# Substitutions in a nanobody against a Fagales endonuclease/exonuclease/phosphatase domain-containing protein

The target is an endonuclease/exonuclease/phosphatase domain-containing protein from Fagales, possibly a single domain of it.

Target sequence: MNLILSWNVKGLNVVEKRLQIRNLLRTWRPDIVCLQETKLEWIARGIVRSIWSCPYIDWLYLGFKGASGGIVLMWDQRLVEKVEEAVGQFSVSCKFKNVGDMGQI

Starting nanobody, numbered sequentially along the chain: QVQLQESGGGLVQAGGSLRLSCAVSGITVSTSHLYWYRQAPGKQRELVAIIYKNGGIFYADSAKGRFTISRDNTKNTVYLQMDNLKPEDTAVYYCNADNVDGEYWGQGTQVTVSS

The predicted pose of the binder on its target:
């Protein structure tokens, strides 16, 4: 059973917010995390790692000019694999499969 | 072995154009987030452009309307087309790839724009 967490964070450019989110992720230990309204025009590994300290993290980012902005979707590649992706102007949808469901022998 | 090798830099007059290339081996550009950064002497390194693995593109304000990032998945290469170059574009330009295996940097290519 996968745990998916989703938050409207209302900005990620403040260190205190990123620490709060990181602490929540340590507590809940999700497989997939979606953060909305990041208010970042772009994102790179530094910001992602400041939020989730998983060394096997992968992500995708949908940024928007001007408006409410930014959706980051992050996941632990040891636990899930993204197999489909659909990106709209204001939305992102992904399909994941569990890694090792059939290979845990 | 992952390697990123930039090329295409050089000296160009203001108003001119250059196309930078970043040849990538050991990882696949279509499954990587790809960045161009630049660093002028005495300044902090700054973002120029991004092409995310899903094809999304972002340009820094300094690059909008003049620079174009693209990739060629069959050549495993990332490009930065730079048009209408200005002396303030003078810098070492770096290619950066980020995927699930890690973050990788090229050695940089010098771009010099004379007035």

However plausible they look, all structures and binding effects here are computed, not measured.

## Y52F

Q: In the starting design, our first template, CDR2 residue Tyr52 hydrogen-bonds to the backbone of target Ile43 and rests against target Tyr61. What happens with phenylalanine?

A: The substitution is predicted to be damaging, and the template stays. The candidate cannot be placed reliably on the target. Phenylalanine keeps the ring but lacks the hydroxyl, which suggests that the hydrogen bond matters.

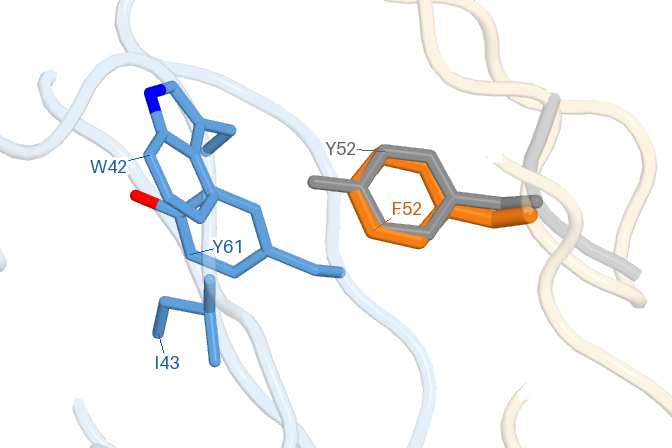
Y52F beside target Trp42, Ile43 and Tyr61, with the old side chain gray, the new one orange and target residues blue. In every panel, a dashed line is a polar contact in that particular model; the text goes by what most predictions agree on, which may be fewer bonds.

## F58K

Q: The binder's Phe58, in CDR2, lies against target Glu41 and Trp42. How does lysine fare there?

A: It is computed to be unfavorable and is dropped. No dependable binding mode emerges. Lysine could in principle pair with Glu41, but that apparently does not replace a flat ring against Trp42.

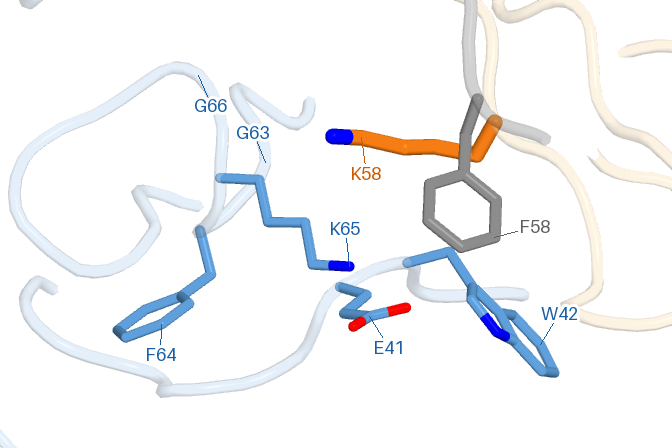
F58K with target Glu41, Trp42 and nearby residues, including Lys65.

## F58M

Q: What if the same Phe58, with its contacts to target Glu41 and Trp42, becomes methionine?

A: The modelled interface deteriorates, so Phe58 remains. The binder's placement is again uncertain. Methionine is hydrophobic but flexible, so the site probably needs an aromatic shape as well as a nonpolar surface.

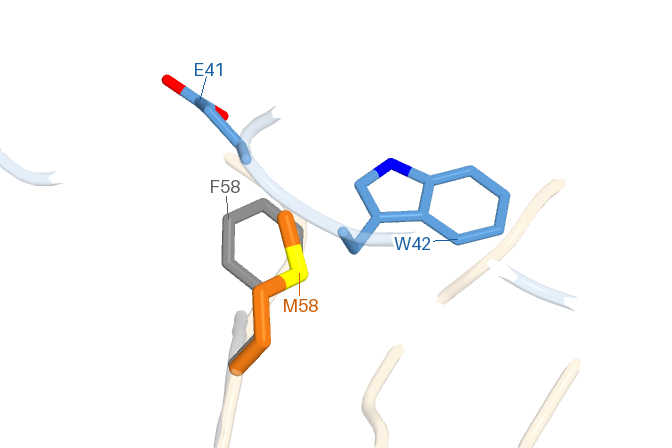
F58M next to target Glu41 and Trp42.

## Y35R

Q: The binder's Tyr35, in CDR1, hydrogen-bonds to the backbone of target Ile43 and packs against target Ala44. What does arginine do here?

A: This candidate is predicted to be damaging and is set aside, with no trustworthy pose to inspect. Arginine can donate hydrogen bonds, but its long, charged chain may not reproduce tyrosine's fit against this uncharged stretch of loop.

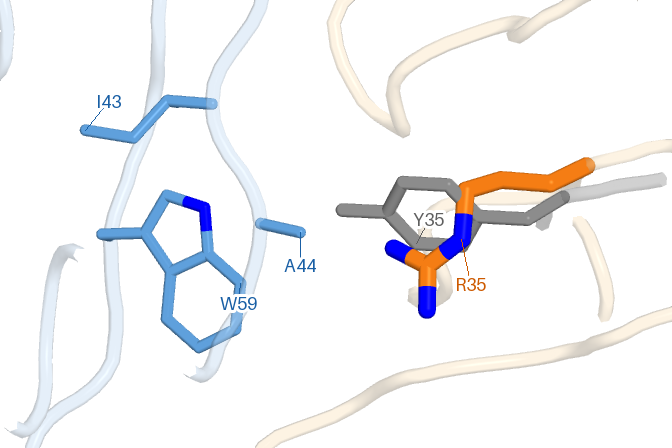
Y35R near target Ile43, Ala44 and Trp59.

## N54R

Q: CDR2 residue Asn54 both hydrogen-bonds to and packs against target Glu85. How does arginine compare?

A: The substitution is computed to be unfavorable, and the template keeps Asn54. The complex has no well-defined arrangement. Although arginine complements glutamate in charge, it may be too long for a spot that asparagine already reaches.

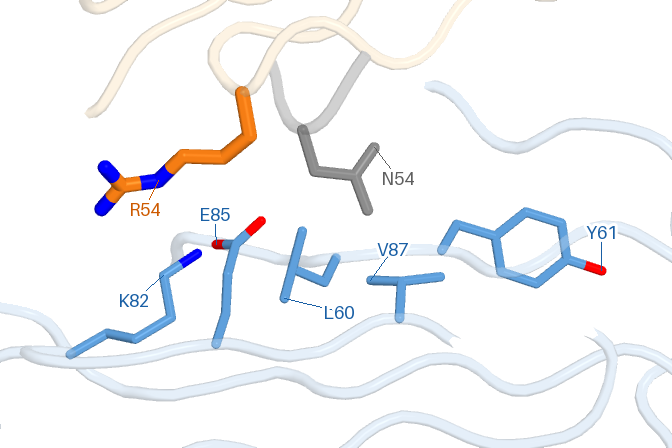
N54R with target Leu60, Tyr61, Lys82, Glu85 and Val87.

## D101G

Q: The binder's Asp101, in CDR3, makes no lasting contact with the target. What follows from changing it to glycine?

A: The modelled interface improves, and this candidate becomes the template. Gly101 makes no lasting contact either, and binder Asn54 loses its packing on target Glu85, so the contacts do not explain the gain. Added loop flexibility or the removal of a charge might contribute.

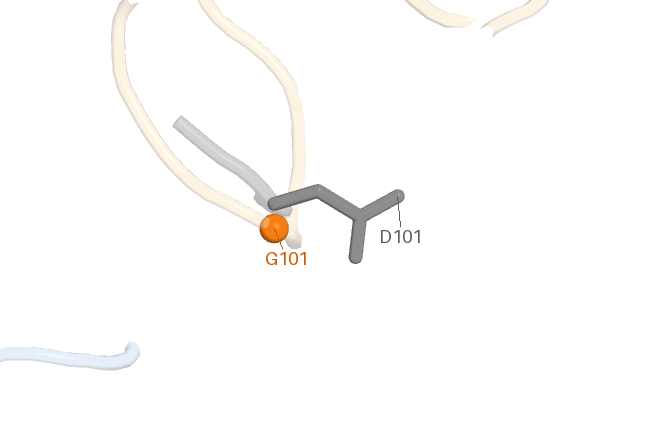
D101G, with no target residue close enough to be drawn.

## Y35V

Q: Back in CDR1, Tyr35 meets the target at the Ile43 backbone and at Ala44. What is the effect of valine?

A: It is predicted to be severely damaging and is not kept. The binder finds no convincing position. Valine is short and has no hydrogen-bonding group, so it probably gives up both the packing and the polar link.

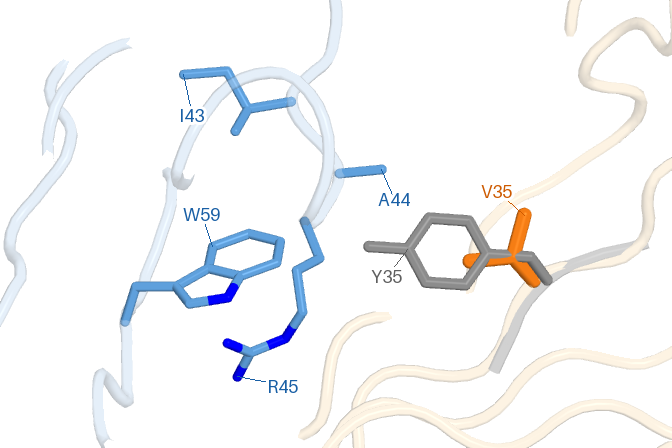
Y35V alongside target Ile43, Ala44, Arg45 and Trp59.

## V100G

Q: CDR3 residue Val100 leans on target Gln77. What happens when glycine takes its place?

A: The substitution is predicted to be advantageous and joins D101G in the template. The backbone of Gly100 hydrogen-bonds to target Arg45 and Gln77, and binder Asn54 now packs against target Leu60. Valine branches close to the backbone, and removing that restriction may let the loop settle against these polar residues.

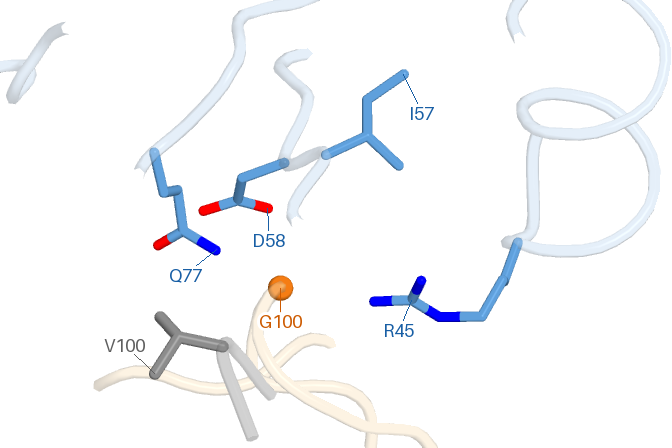
V100G among target Arg45, Ile57, Asp58 and Gln77.

## Y52M

Q: The binder's Tyr52 links the target's Ile43 backbone with its Tyr61. How does methionine do in that position?

A: It is computed to be unfavorable, leaving the template unchanged. Met52 only grazes target Trp59, Leu60 and Tyr61, and binder Gly100 loses its hydrogen bond to target Gln77. Like phenylalanine, methionine lacks the hydroxyl, and it seems to pack loosely here too.

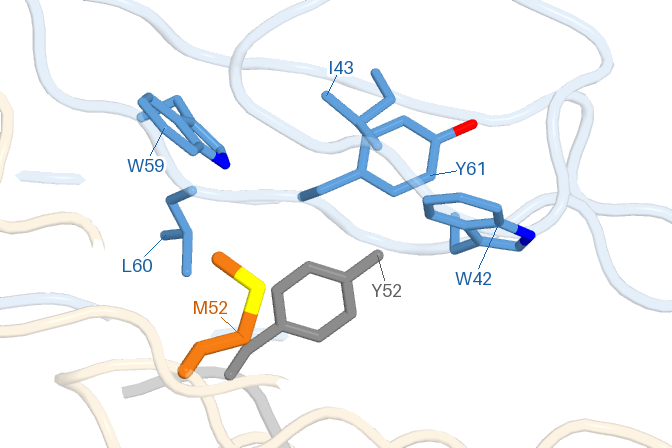
Y52M with target Trp42, Ile43, Trp59, Leu60 and Tyr61.

## Y52I

Q: And if Tyr52, with its bond to target Ile43 and its packing on target Tyr61, becomes isoleucine?

A: The modelled interface deteriorates sharply, and Tyr52 stays. No reliable complex is obtained. A short, branched side chain probably cannot span the gap, and like the other replacements it cannot supply tyrosine's hydrogen bond.

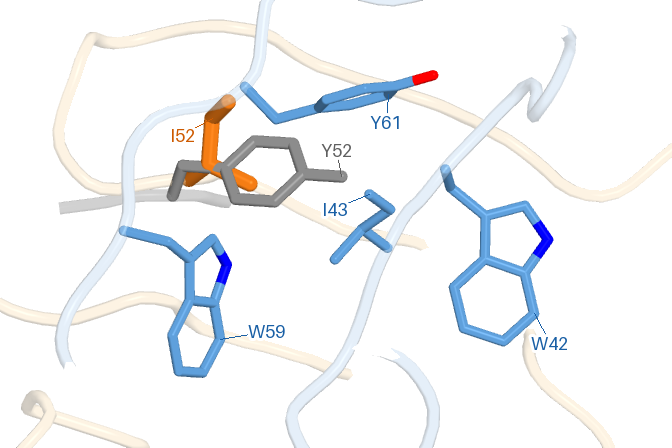
Y52I near target Trp42, Ile43, Trp59 and Tyr61.

## D98W

Q: CDR3 residue Asp98 forms a salt bridge with target Arg45 and packs against both Arg45 and Trp59. What does tryptophan bring?

A: This candidate is computed to be strongly unfavorable and is discarded. Its position on the target is unresolved. Tryptophan can stack on arginine or another ring, but here it removes the negative charge and may also crowd the site.

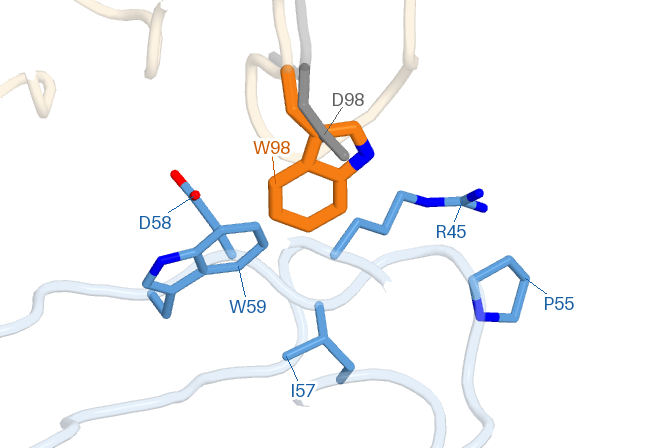
D98W with target Arg45, Pro55, Ile57, Asp58 and Trp59.

## F58G

Q: The binder's Phe58 covers target Glu41 and Trp42. What is the result of substituting glycine?

A: The change is predicted to be highly damaging, so the template stands. The model cannot settle on a pose. Glycine fares worse than lysine or methionine did, consistent with a need for side-chain surface against Trp42, best supplied by the ring.

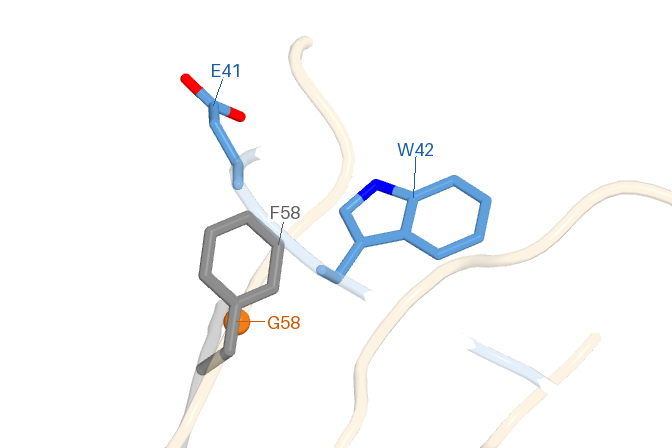
F58G beside target Glu41 and Trp42.

## G100F

Q: The template's Gly100 uses its backbone to hydrogen-bond with target Arg45 and Gln77. How does phenylalanine compare?

A: It is predicted to be tolerated, with little net change, and Gly100 is retained. Phe100 packs on Gln77 instead of making those bonds. Binder Tyr52 loses its packing on target Tyr61, as does binder Asn54 on target Leu60. The new packing may offset the losses. Since a large ring fits, valine's drawback was more likely shape than size.

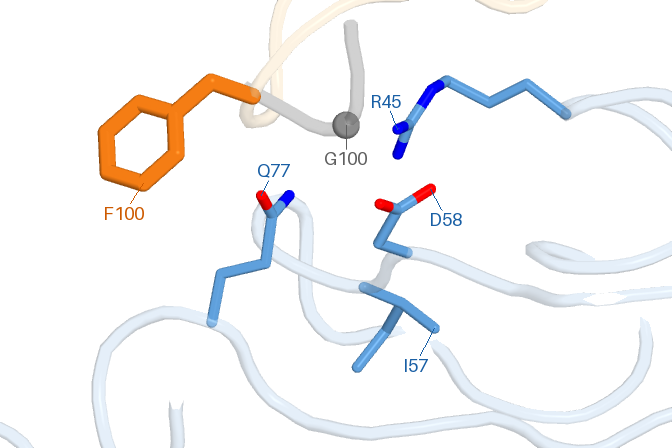
G100F among target Arg45, Ile57, Asp58 and Gln77.

## Y35F

Q: The binder's Tyr35 bonds to the target's Ile43 backbone while touching Ala44. What happens with phenylalanine?

A: The modelled interface deteriorates, and the candidate is not carried forward. Phe35 still packs on Ala44, but the hydrogen bond is gone. This points to a role for the hydroxyl, while the larger loss with valine suggests that the ring contributes too.

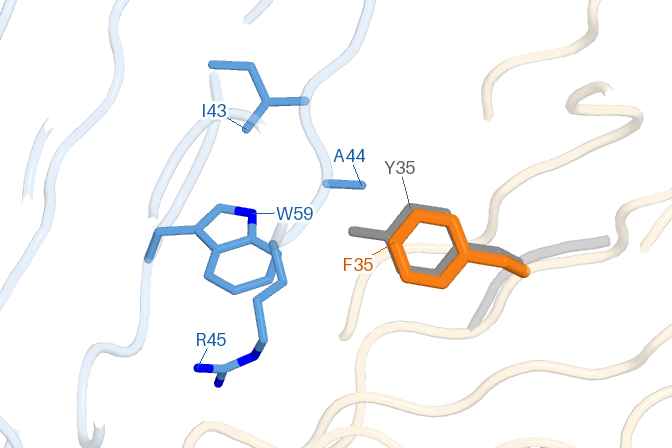
Y35F with target Ile43, Ala44, Arg45 and Trp59.

## G56S

Q: CDR2 residue Gly56 has no consistent contact with the target. What does serine do there?

A: The substitution is computed to be favorable and enters the template. Ser56 just brushes target Tyr61, while binder Asn54 shifts its packing from target Leu60 back to Glu85. So light a touch explains little, but serine may steady the loop that carries Tyr52 and Asn54.

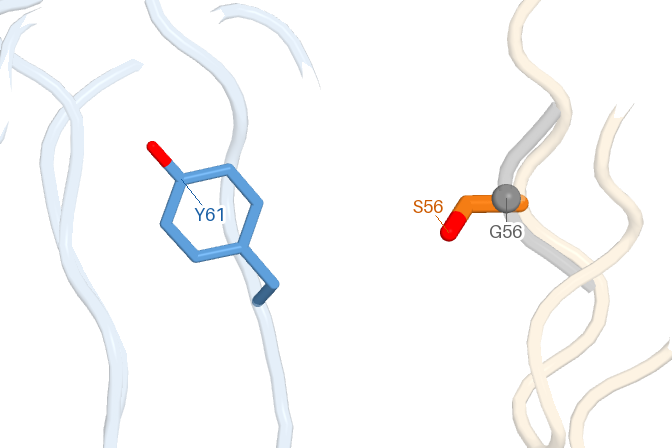
G56S next to target Tyr61.

## D98T

Q: The binder's Asp98 pairs with target Arg45 and sits against target Trp59. How does threonine fare?

A: It is predicted to be very damaging, and Asp98 remains. No credible docking arrangement results. Threonine is close to aspartate in size, so crowding alone is an unlikely cause. What it shares with tryptophan is the loss of the charge that pairs with Arg45.

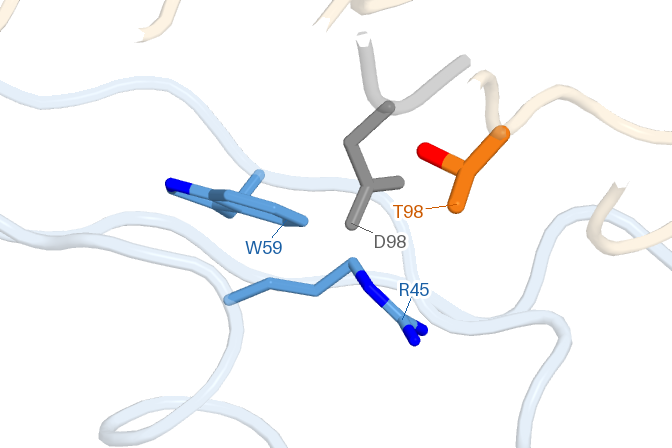
D98T near target Arg45 and Trp59.

## S32Y

Q: CDR1 residue Ser32 does not steadily touch the target. What comes of replacing it with tyrosine?

A: The modelled interface improves, and the candidate becomes the template. Tyr32 makes no steady contact itself. However, binder His33 and Tyr35 gain hydrogen bonds to target Trp59, and binder Glu103 gains a salt bridge with target Arg45. The effect appears indirect, perhaps through repositioning of CDR1 and the neighboring CDR3.

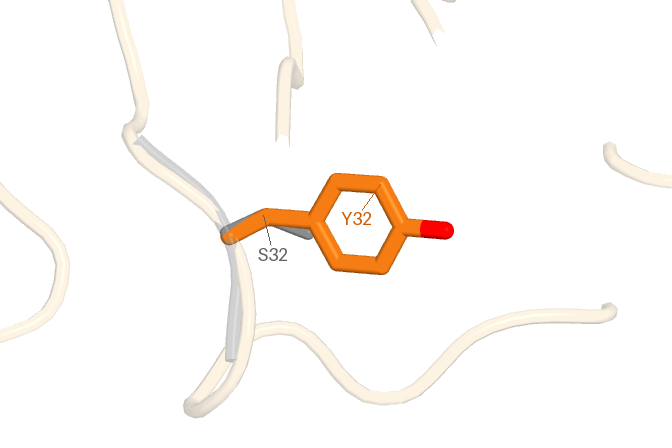
S32Y, with no target residue near enough to be shown.

## The resulting design

The best design carries S32Y, G56S, V100G and D101G. It is predicted to be much better than the starting nanobody, although confidence in its modelled interface is only moderate.

Final sequence: QVQLQESGGGLVQAGGSLRLSCAVSGITVSTYHLYWYRQAPGKQRELVAIIYKNGSIFYADSAKGRFTISRDNTKNTVYLQMDNLKPEDTAVYYCNADNGGGEYWGQGTQVTVSS

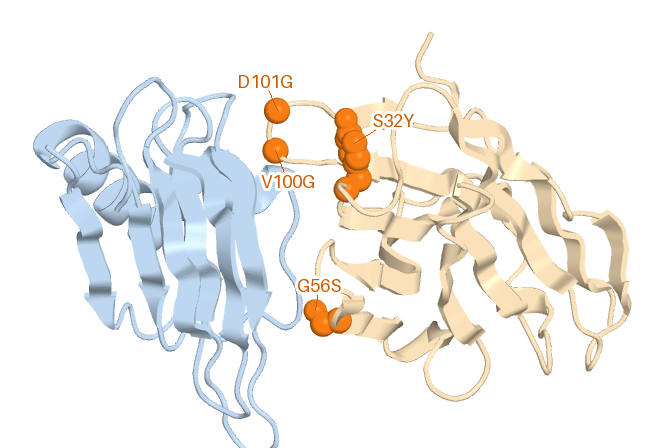
The whole final complex, with the target pale blue, the binder pale orange and the side chains that differ from the start as orange spheres.

## What this target wants from a binder

The predictions favor aromatic side chains against the target loop from Glu41 to Ala44. Binder positions 35 and 52 do best with tyrosine, whose ring packs while its hydroxyl reaches the Ile43 backbone. Position 58 does best with phenylalanine against Trp42. Binder Leu47 and Ile50 also pack on Trp42, though neither was varied.

At target Arg45, the predictions favor negative charge, supplied by binder Asp98 and supported by Glu103. At target Glu85, the small, polar Asn54 is preferred to arginine. Binder His33 engages target Asp58 and Trp59, and binder Lys53 pairs with Asp58, but their importance is untested.

The computed gains come from loop positions around this core: tyrosine at 32, serine at 56, and glycine at 100 and 101, with phenylalanine also tolerated at 100. Several of these seem to act by adjusting the loops rather than by touching the target.

The predictions argue against removing either key tyrosine's hydroxyl, trading the core aromatic rings for small or flexible side chains, and neutralizing Asp98. They also caution against adding a long, positive side chain at 54 or 58 merely because a target glutamate lies nearby.